Side-chain substitutions in a nanobody against ribonuclease H

How does a binder hold on to a surface crowded with carboxylates? This site on ribonuclease H from leotiomyceta is helical and rich in glutamate and aspartate, with leucines, tyrosines and lysines among them. Charged groups are well solvated, so a binder that covers them has to make up for the water it displaces.

Target sequence: MVYSMRIYVDGACRHNGKPWAKGVSACVIKNRNSGYKGWTRLLPLNPRPTNQRTEIDAIILALEQALQRYEELNGYPSLDVLIHSDSRYAVNCMEDWVYKWSSNGWLNTRGEEVVNRDIIQKASGLDDELKELGSVSYVWIPREENGEADGLCNERLDKEEREEREQENNRYTSDDSDDYYY

Starting nanobody (VHH) sequence: EVQLVESGGGVVQPGGSLRLSCAASGFDLSVFALYWYRQAAGIERELIASIGILGRTKYADSVKGRFTISRDNSENTMYLQMNSLRAEDTGLYYCVKGFYRRLRSGRHEKVFHWGQGTLVTVSS

A model of the two together, with the target as the first chain:
């Protein structure tokens, strides 16, 4: 028996390149009979988020959700997981480049450690584990076909910015009469 | 240098307990699924326990309920707690990690990295 999963992932990073950059990843799992479920996650502030890192974290989130879903299934079916990403970088990492890097000690062509090695190697490890349960494939799709995952990223970032603004306002009003110096 | 080093083996009476450790060096243990294998004299290696990256454990029927696999990523170490030991548990215990590698031909193969093993002897 085969259990199929169709997953759509996306990442987004606001203020890319700044110390206060904020990154989010999202995945959407579509089941043939039950619609879809979505998840989001903020990236840590360190290492500083980038667009590339958010795209890889989105794949990690998808792989984690697929592995967790497997534990809920009866009969130990074989998995068939297809992950859709609008990031050519992320797809190339997972479908091709990790196999070169794992063989050469994670060095780029200049002999330096591969950029984003930490997060890519984690994705590779989860990919290896899922392959014990079946097949995993990655396919590139145009951004226009990834609206649900993109929407979750934007919703999460909008929510976080609203909450930060509200927290900043509360700090100014949390003390009693101290809008004045003391 | 990539190494897996087992320790904690020894001689114990039936019904006793041992805790095996597997220390990893030269790589990050947290990004691999991990395994304990054992080999009794004249027998092929037997997978006895596994632990996934997210913590899911599996056990061979012969050890289920008596052995517990665990990992401590902050210590870069995996463990095997062995309770209610029996004579048939005697053997060389290996710490193992596995991953897939893509060959130049485009095929994938599973690769195992083995520790040197630690000997467990259960005798009265």
């Amino acid at each position: 028996m085969v259990y199929s999963m169709r997953i759509y992932v996306d990442g987004a990073c606001r203020h890319n390149g700044k110390p206060w950059a904020k990154g989010v990843s999202a995945c959407v799992i579509k089941n043939r009979n039950s619609g879809y479920k979505g998840w989001t996650r903020l990236l840590p502030l360190n290492p500083r988020p980038t667009n590339q890192r958010t795209e890889i974290d989105a794949i990690i989130l998808a792989l984690e959700q697929a592995l967790q879903r497997y534990e809920e299934l009866n009969g130990y079916p074989s998995l068939d997981v297809l992950i859709h990403s609008d990031s050519r970088y992320a797809v190339n990492c997972m479908e091709d480049w990790v196999y070169k890097w794992s063989s050469n000690g994670w060095l780029n062509t200049r002999g330096e450690e591969v950029v984003n090695r930490d997060i890519i190697q984690k994705a590779s490890g989860l990919d290896d584990e899922l392959k014990e349960l079946g097949s995993v494939s990655y396919v590139w799709i145009p951004r226009e076909e990834n609206g649900e995952a993109d929407g979750l990223c934007n919703e999460r970032l909008d929510k976080e910015e609203r909450e930060e603004r509200e927290q900043e306002n509360n700090r100014y009003t949390s003390d009693d009469s101290d809008d004045y110096y003391y | 240098e990539v190494q897996l080093v087992e320790s904690g083996g020894g001689v114990v009476q039936p019904g006793g307990s041992l805790r095996l450790s597997c220390a990893a060096s030269g790589f990050d243990l947290s990004v691999f699924a991990l395994y304990w294998y054992r080999q009794a004299a004249g027998i092929e290696r037997e997978l006895i326990a596994s632990i996934g990256i997210l913590g899911r454990t599996k056990y061979a029927d012969s050890v289920k309920g008596r052995f517990t696999i665990s990992r401590d990523n902050s210590e870069n170490t995996m463990y095997l707690q062995m309770n209610s030991l029996r004579a048939e548990d005697t053997g060389l215990y290996y710490c193992v990690k596995g991953f897939y590698r893509r060959l130049r031909s485009g095929r994938h193969e599973k690769v195992f990295h083995w520790g040197q093993g630690t000997l467990v002897t259960v005798s009265s």

All structures and outcomes here come from computation, and none has been measured in an assay. Residues are numbered sequentially along each chain, not by an antibody scheme.

In the starting model, binder Val31 in CDR1 rests against target Gln121 and Lys122. In CDR2, binder Ile53 and Leu54 cover the area around target Leu126, while binder Arg56 pairs with target Glu71. CDR3 contributes Tyr100, Arg102, His108 and Lys110. Each mutant is made from and compared with the working design, the best so far, which at first is the starting nanobody.

1. Mutant: Phe99→Glu/Tyr100→Phe; predicted classification: affinity-neutral. In CDR3, binder Tyr100 lies against target Asp128, Lys131 and Glu132, with a backbone hydrogen bond to Asp128 and another hydrogen bond to Glu132. Phenylalanine, which lacks the hydroxyl, keeps only the packing on Asp128 and Lys131, while binder residue 99 stays at the fringe. The hydrogen bonds seem dispensable in this combination, and neither substitution is kept.

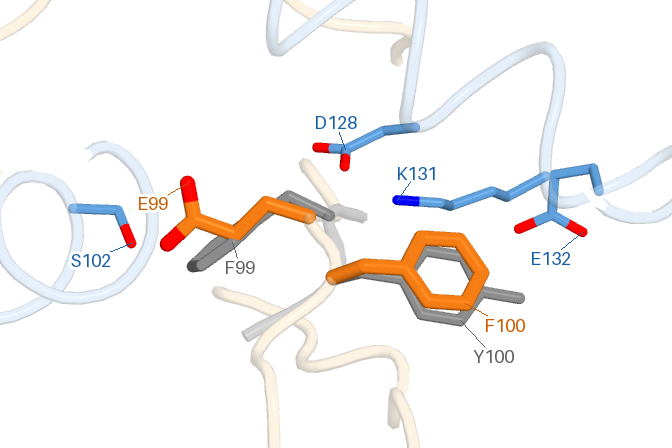
Binder Phe99→Glu/Tyr100→Phe, with old side chains in gray, new ones in orange, and target Ser102, Asp128, Lys131 and Glu132 in blue. Dashes in these pictures mark polar contacts in a single prediction; the text counts only contacts that most of the models share.

2. Swapping in Phe99→Gln is predicted to leave the nanobody an equally good binder. The phenyl ring only grazes target Asp128, and glutamine likewise only grazes target Ser102 and Asp128. Elsewhere, binder Arg102 gains packing against target Asp96. The aromatic ring appears unnecessary, and the working design stays as it is.

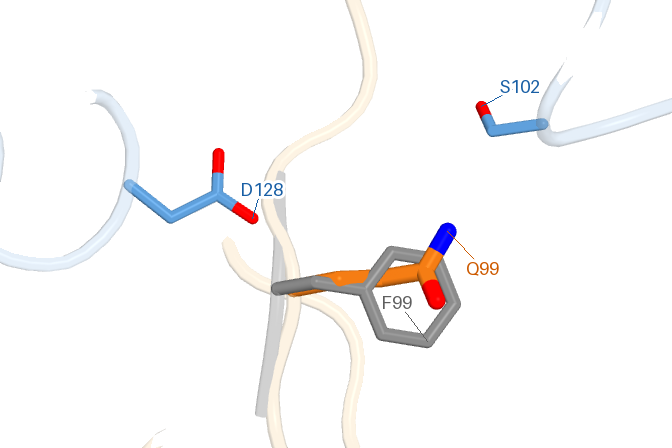
Binder Phe99→Gln beside target Ser102 and Asp128.

3. Phe99→Ser/Arg102→Phe in the binder is expected to lower affinity. Binder Arg102 forms a salt bridge with target Asp96, hydrogen-bonds to the backbone of target Glu95 and leans on target Tyr99. The mutant cannot be placed reliably on the target and is set aside. Phenylalanine can supply neither polar interaction, but the serine may share the blame.

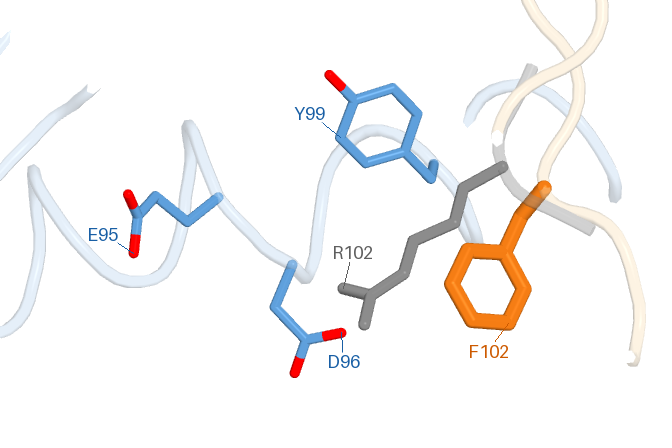
Binder Arg102→Phe with target Glu95, Asp96 and Tyr99.

4. Mutant: Phe99→Asp; predicted classification: affinity-reducing. Although the original ring hardly reaches target Asp128, its replacement leaves no dependable model of the complex. Charge alone is an unlikely cause, since glutamate is tolerated in mutant 1. A carboxylate held closer to the backbone may disturb CDR3, but the contacts do not settle the matter.

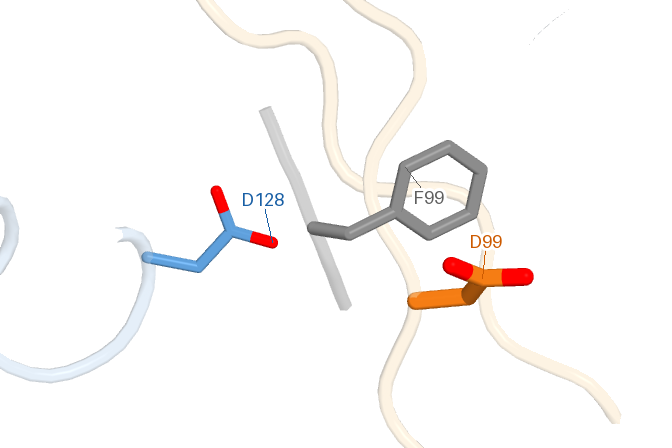
Binder Phe99→Asp near target Asp128.

5. Swapping in Arg101→Gln should, by prediction, leave binding about as strong as before. This CDR3 arginine only brushes target Tyr99 and Ser103. Glutamine settles against Ser103, and binder Arg56 picks up packing on target Tyr70. Added contacts need not make a better design, and the substitution is not carried forward.

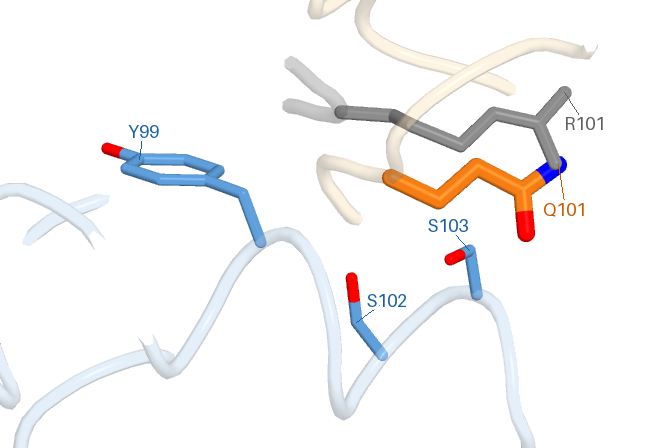
Binder Arg101→Gln with target Tyr99, Ser102 and Ser103.

6. Leu54→His in the binder is expected to lower affinity. This CDR2 leucine sits against target Glu64, Leu67 and Leu126, where the leucines offer a nonpolar patch amid the charges. With histidine, the binding geometry becomes uncertain. A flat, polar imidazole is probably a poorer match for the patch than an aliphatic side chain.

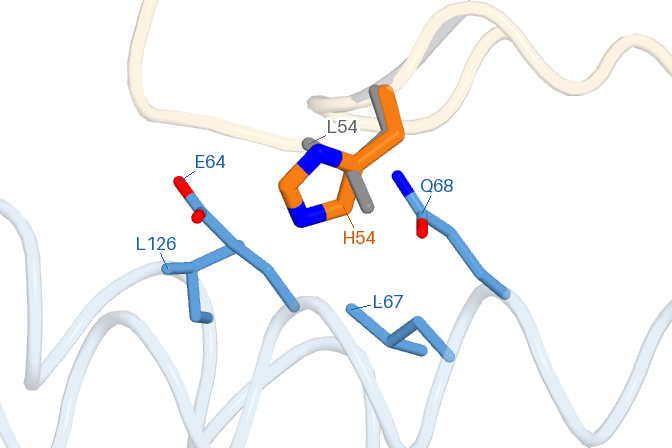
Binder Leu54→His, laid onto the working design's pose, with target Glu64, Leu67, Gln68 and Leu126.

7. Mutant: Val31→Leu; predicted classification: affinity-reducing. The CDR1 valine fits against target Gln121 and Lys122, whereas the leucine mutant finds no convincing placement. Both side chains are hydrophobic, so shape is the likelier cause. Leucine is longer and branches farther from the backbone, and it may crowd the helix.

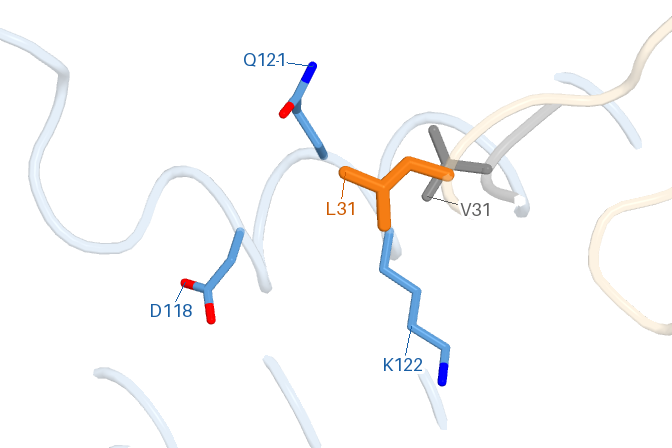
Binder Val31→Leu with target Asp118, Gln121 and Lys122.

8. Swapping in His108→Arg is predicted to give an equally good binder. The CDR3 histidine packs against target Tyr99 and hydrogen-bonds to it. Arginine keeps the packing, loses the bond and reaches target Lys131, bringing like charges together, while binder Tyr100 loses its contact with that lysine. Gains and losses apparently cancel, and histidine stays.

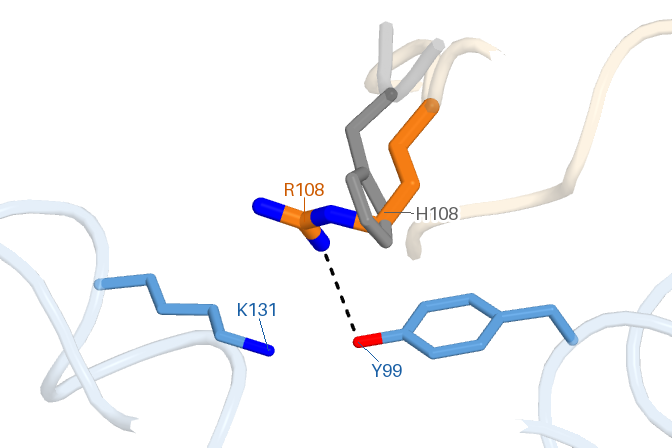
Binder His108→Arg with target Tyr99 and Lys131.

9. Ile53→Tyr in the binder is expected to reduce affinity. The CDR2 isoleucine lies over target Gly125 and Leu126 and makes a backbone hydrogen bond to target Glu129. The tyrosine mutant yields no trustworthy complex. Glycine lets a partner come very close to a helix, and a bulky phenol may prevent that approach.

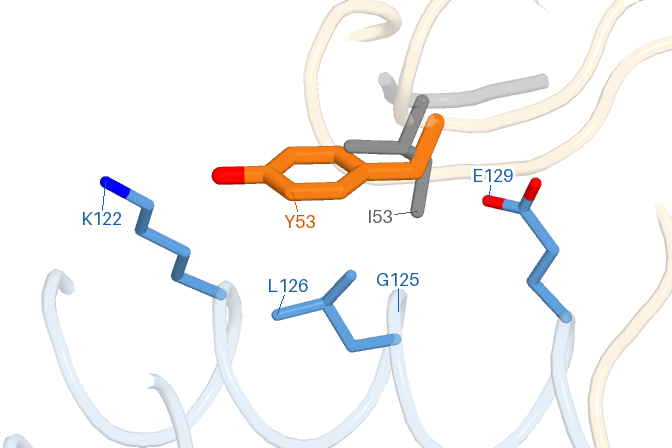
Binder Ile53→Tyr with target Lys122, Gly125, Leu126 and Glu129.

10. Mutant: Leu54→Tyr/Phe99→Asn; predicted classification: affinity-reducing. The packing of binder Leu54 on target Glu64, Leu67 and Leu126 gives way to a poorly defined complex. Tyrosine may be too large for that patch, or asparagine may behave like the similarly sized aspartate at binder position 99. The pair cannot separate these possibilities.

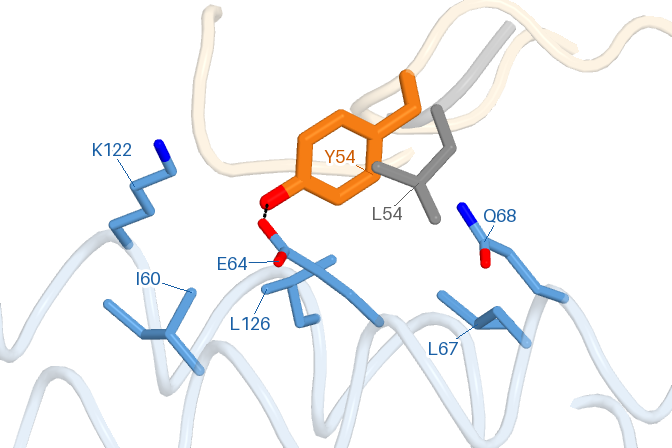
Binder Leu54→Tyr with target Ile60, Glu64, Leu67, Gln68, Lys122 and Leu126.

11. Swapping in Ile53→Leu/Phe99→Gln is predicted to make a stronger binder, and this becomes the working design. Leucine retains the packing on target Gly125 and Leu126 and the backbone hydrogen bond to Glu129. Glutamine remains peripheral, and binder Arg102 gains packing on target Asp96, both as in the neutral mutant 2. That comparison points to the leucine, at least alongside glutamine. Its branching may fit the helix better, though its contact partners are unchanged.

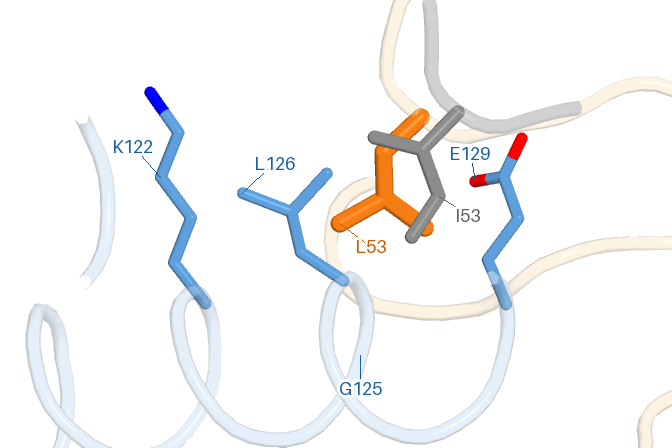
Binder Ile53→Leu with target Lys122, Gly125, Leu126 and Glu129.

12. Gly52→Asp in the binder is expected to lower affinity sharply. This CDR2 glycine makes only glancing contact with target Glu129, and the mutant has no reliable docked arrangement. Aspartate probably adds both bulk and negative charge next to that carboxylate. The loop may also depend on glycine's backbone freedom.

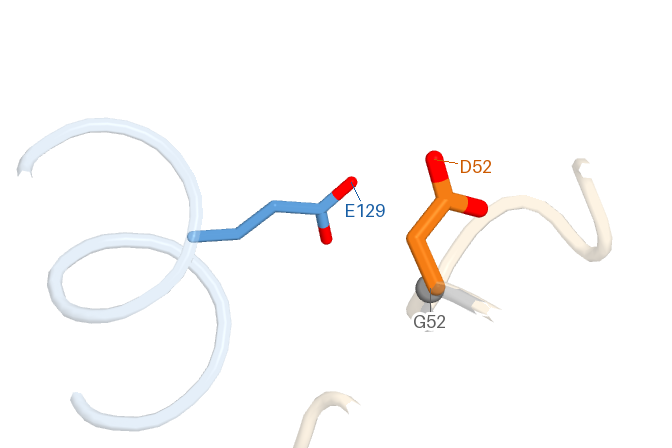
Binder Gly52→Asp near target Glu129.

13. Mutant: Leu54→Asn; predicted classification: strongly affinity-reducing. In the working design, binder Leu54 rests on target Glu64 and Leu126, but with asparagine the nanobody's position is unresolved. The two side chains are broadly similar in shape, which suggests that nonpolar character matters here. The histidine and tyrosine mutants are consistent with that reading.

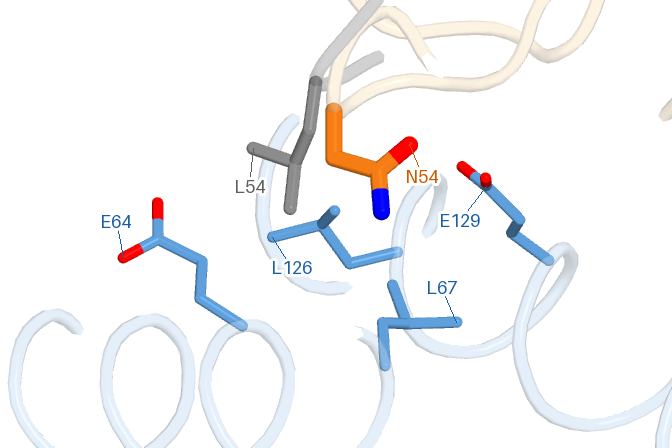
Binder Leu54→Asn, laid onto the working design's pose, with target Glu64, Leu67, Leu126 and Glu129.

14. Swapping in Arg101→Ile is predicted to strengthen binding, and the substitution joins the working design. Old and new side chains alike only skim target Tyr99, so the contacts do not explain the gain. A β-branched residue might steady CDR3 in a way that the flexible arginine and glutamine do not.

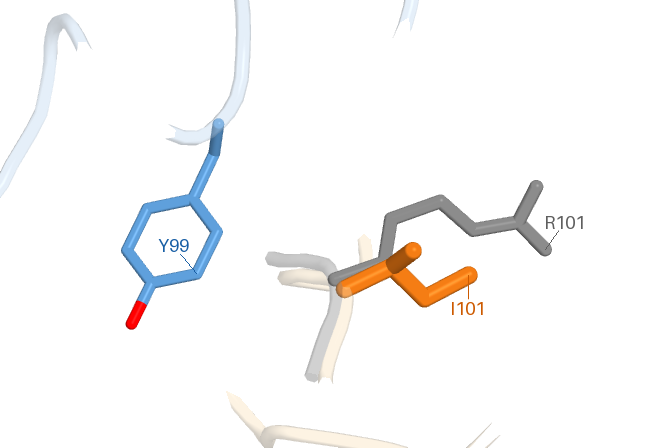
Binder Arg101→Ile near target Tyr99.

15. Ala33→Leu in the binder is expected to raise affinity substantially, and it is carried forward. The CDR1 alanine has no consistent contact with the target, whereas leucine reaches target Asp128, Glu129 and Glu132. Acidic side chains have methylene groups beneath their charged tips. Leucine probably fills a gap against these carbons while leaving the carboxylates available to water or polar partners.

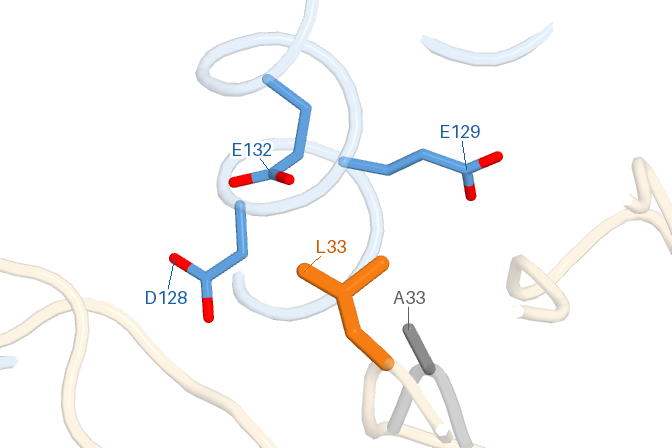
Binder Ala33→Leu with target Asp128, Glu129 and Glu132.

16. Mutant: Leu33→Ala/Leu53→Ile; predicted classification: strongly affinity-reducing. Both positions return to their starting residues. Isoleucine keeps the contacts with target Gly125, Leu126 and Glu129, but alanine gives up the packing on target Asp128, Glu129 and Glu132. Given mutant 15, binder position 33 probably accounts for much of the loss, and both leucines stay.

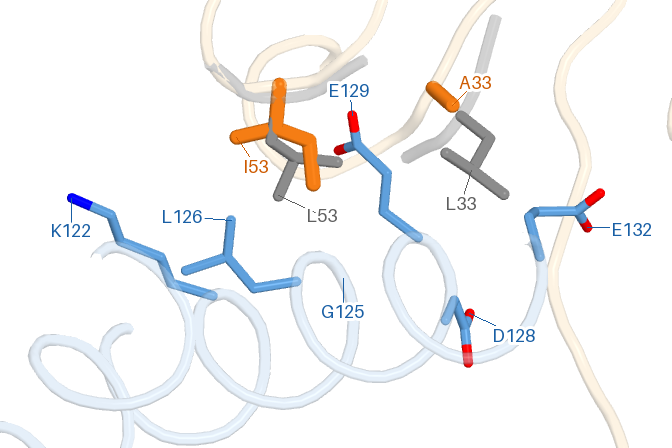
Binder Leu33→Ala/Leu53→Ile with target Lys122, Gly125, Leu126, Asp128, Glu129 and Glu132.

17. Swapping in Leu33→Pro is predicted to leave a much weaker binder. Like alanine, proline makes no lasting contact with the target, so the packing on target Asp128, Glu129 and Glu132 disappears. Its ring curls back onto the backbone, which probably leaves it short of the helix and may also strain CDR1. The working design keeps leucine.

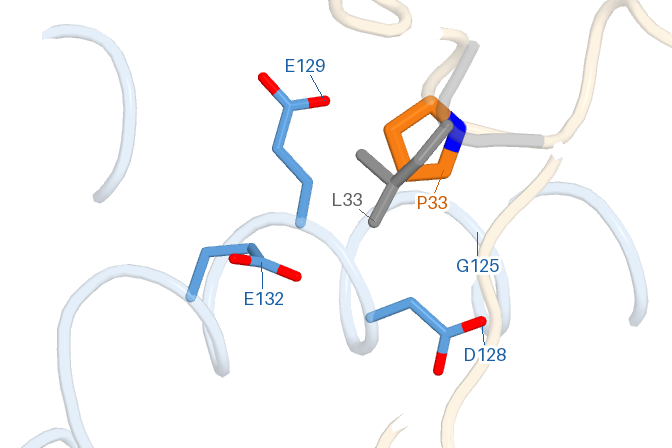
Binder Leu33→Pro with target Gly125, Asp128, Glu129 and Glu132.

The best design of the series is mutant 15, which carries Ala33→Leu/Ile53→Leu/Phe99→Gln/Arg101→Ile. It ranks far above the starting nanobody, and its interface is predicted with confidence.

Final sequence: EVQLVESGGGVVQPGGSLRLSCAASGFDLSVFLLYWYRQAAGIERELIASIGLLGRTKYADSVKGRFTISRDNSENTMYLQMNSLRAEDTGLYYCVKGQYIRLRSGRHEKVFHWGQGTLVTVSS

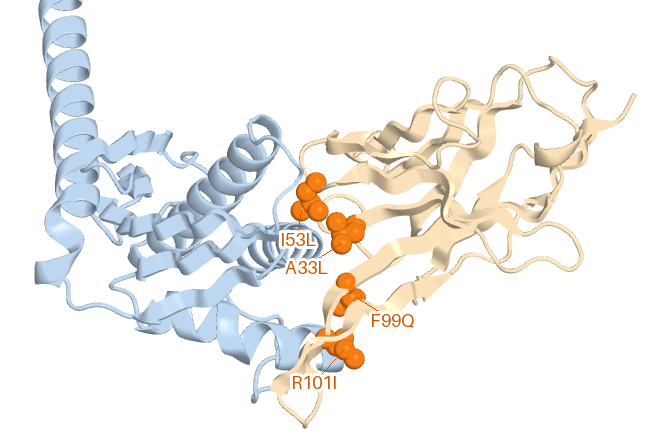
The whole final complex, with the target in pale blue, the binder in pale orange and the side chains that differ from the start as orange spheres.

Against this target, the predictions favor aliphatic side chains of well-matched size in CDR1 and CDR2. Binder Leu33 reaches the acidic face formed by target Asp128, Glu129 and Glu132. Binder Leu53 covers target Gly125 and Leu126, binder Leu54 meets target Glu64, Leu67 and Leu126, and the smaller binder Val31 suits target Gln121 and Lys122.

Around this packing, the favored design answers carboxylates with positive charges: binder Arg56, Arg102 and Lys110 form salt bridges with target Glu71, Asp96 and Glu132, respectively, although no mutant isolates their contributions. Binder Tyr100 lies along target Asp128, Lys131 and Glu132, and binder His108 against target Tyr99 and Lys131. These positions appear more forgiving, accepting phenylalanine (in a paired substitution) and arginine, respectively. At the binder's fringe, isoleucine is preferred at position 101 and glutamine is tolerated at 99.

In the binder, the predictions disfavor alanine or proline at 33, leucine at 31, tyrosine at 53, more polar replacements for Leu54, and aspartate at 52 or 99, even though those last positions hardly meet the target.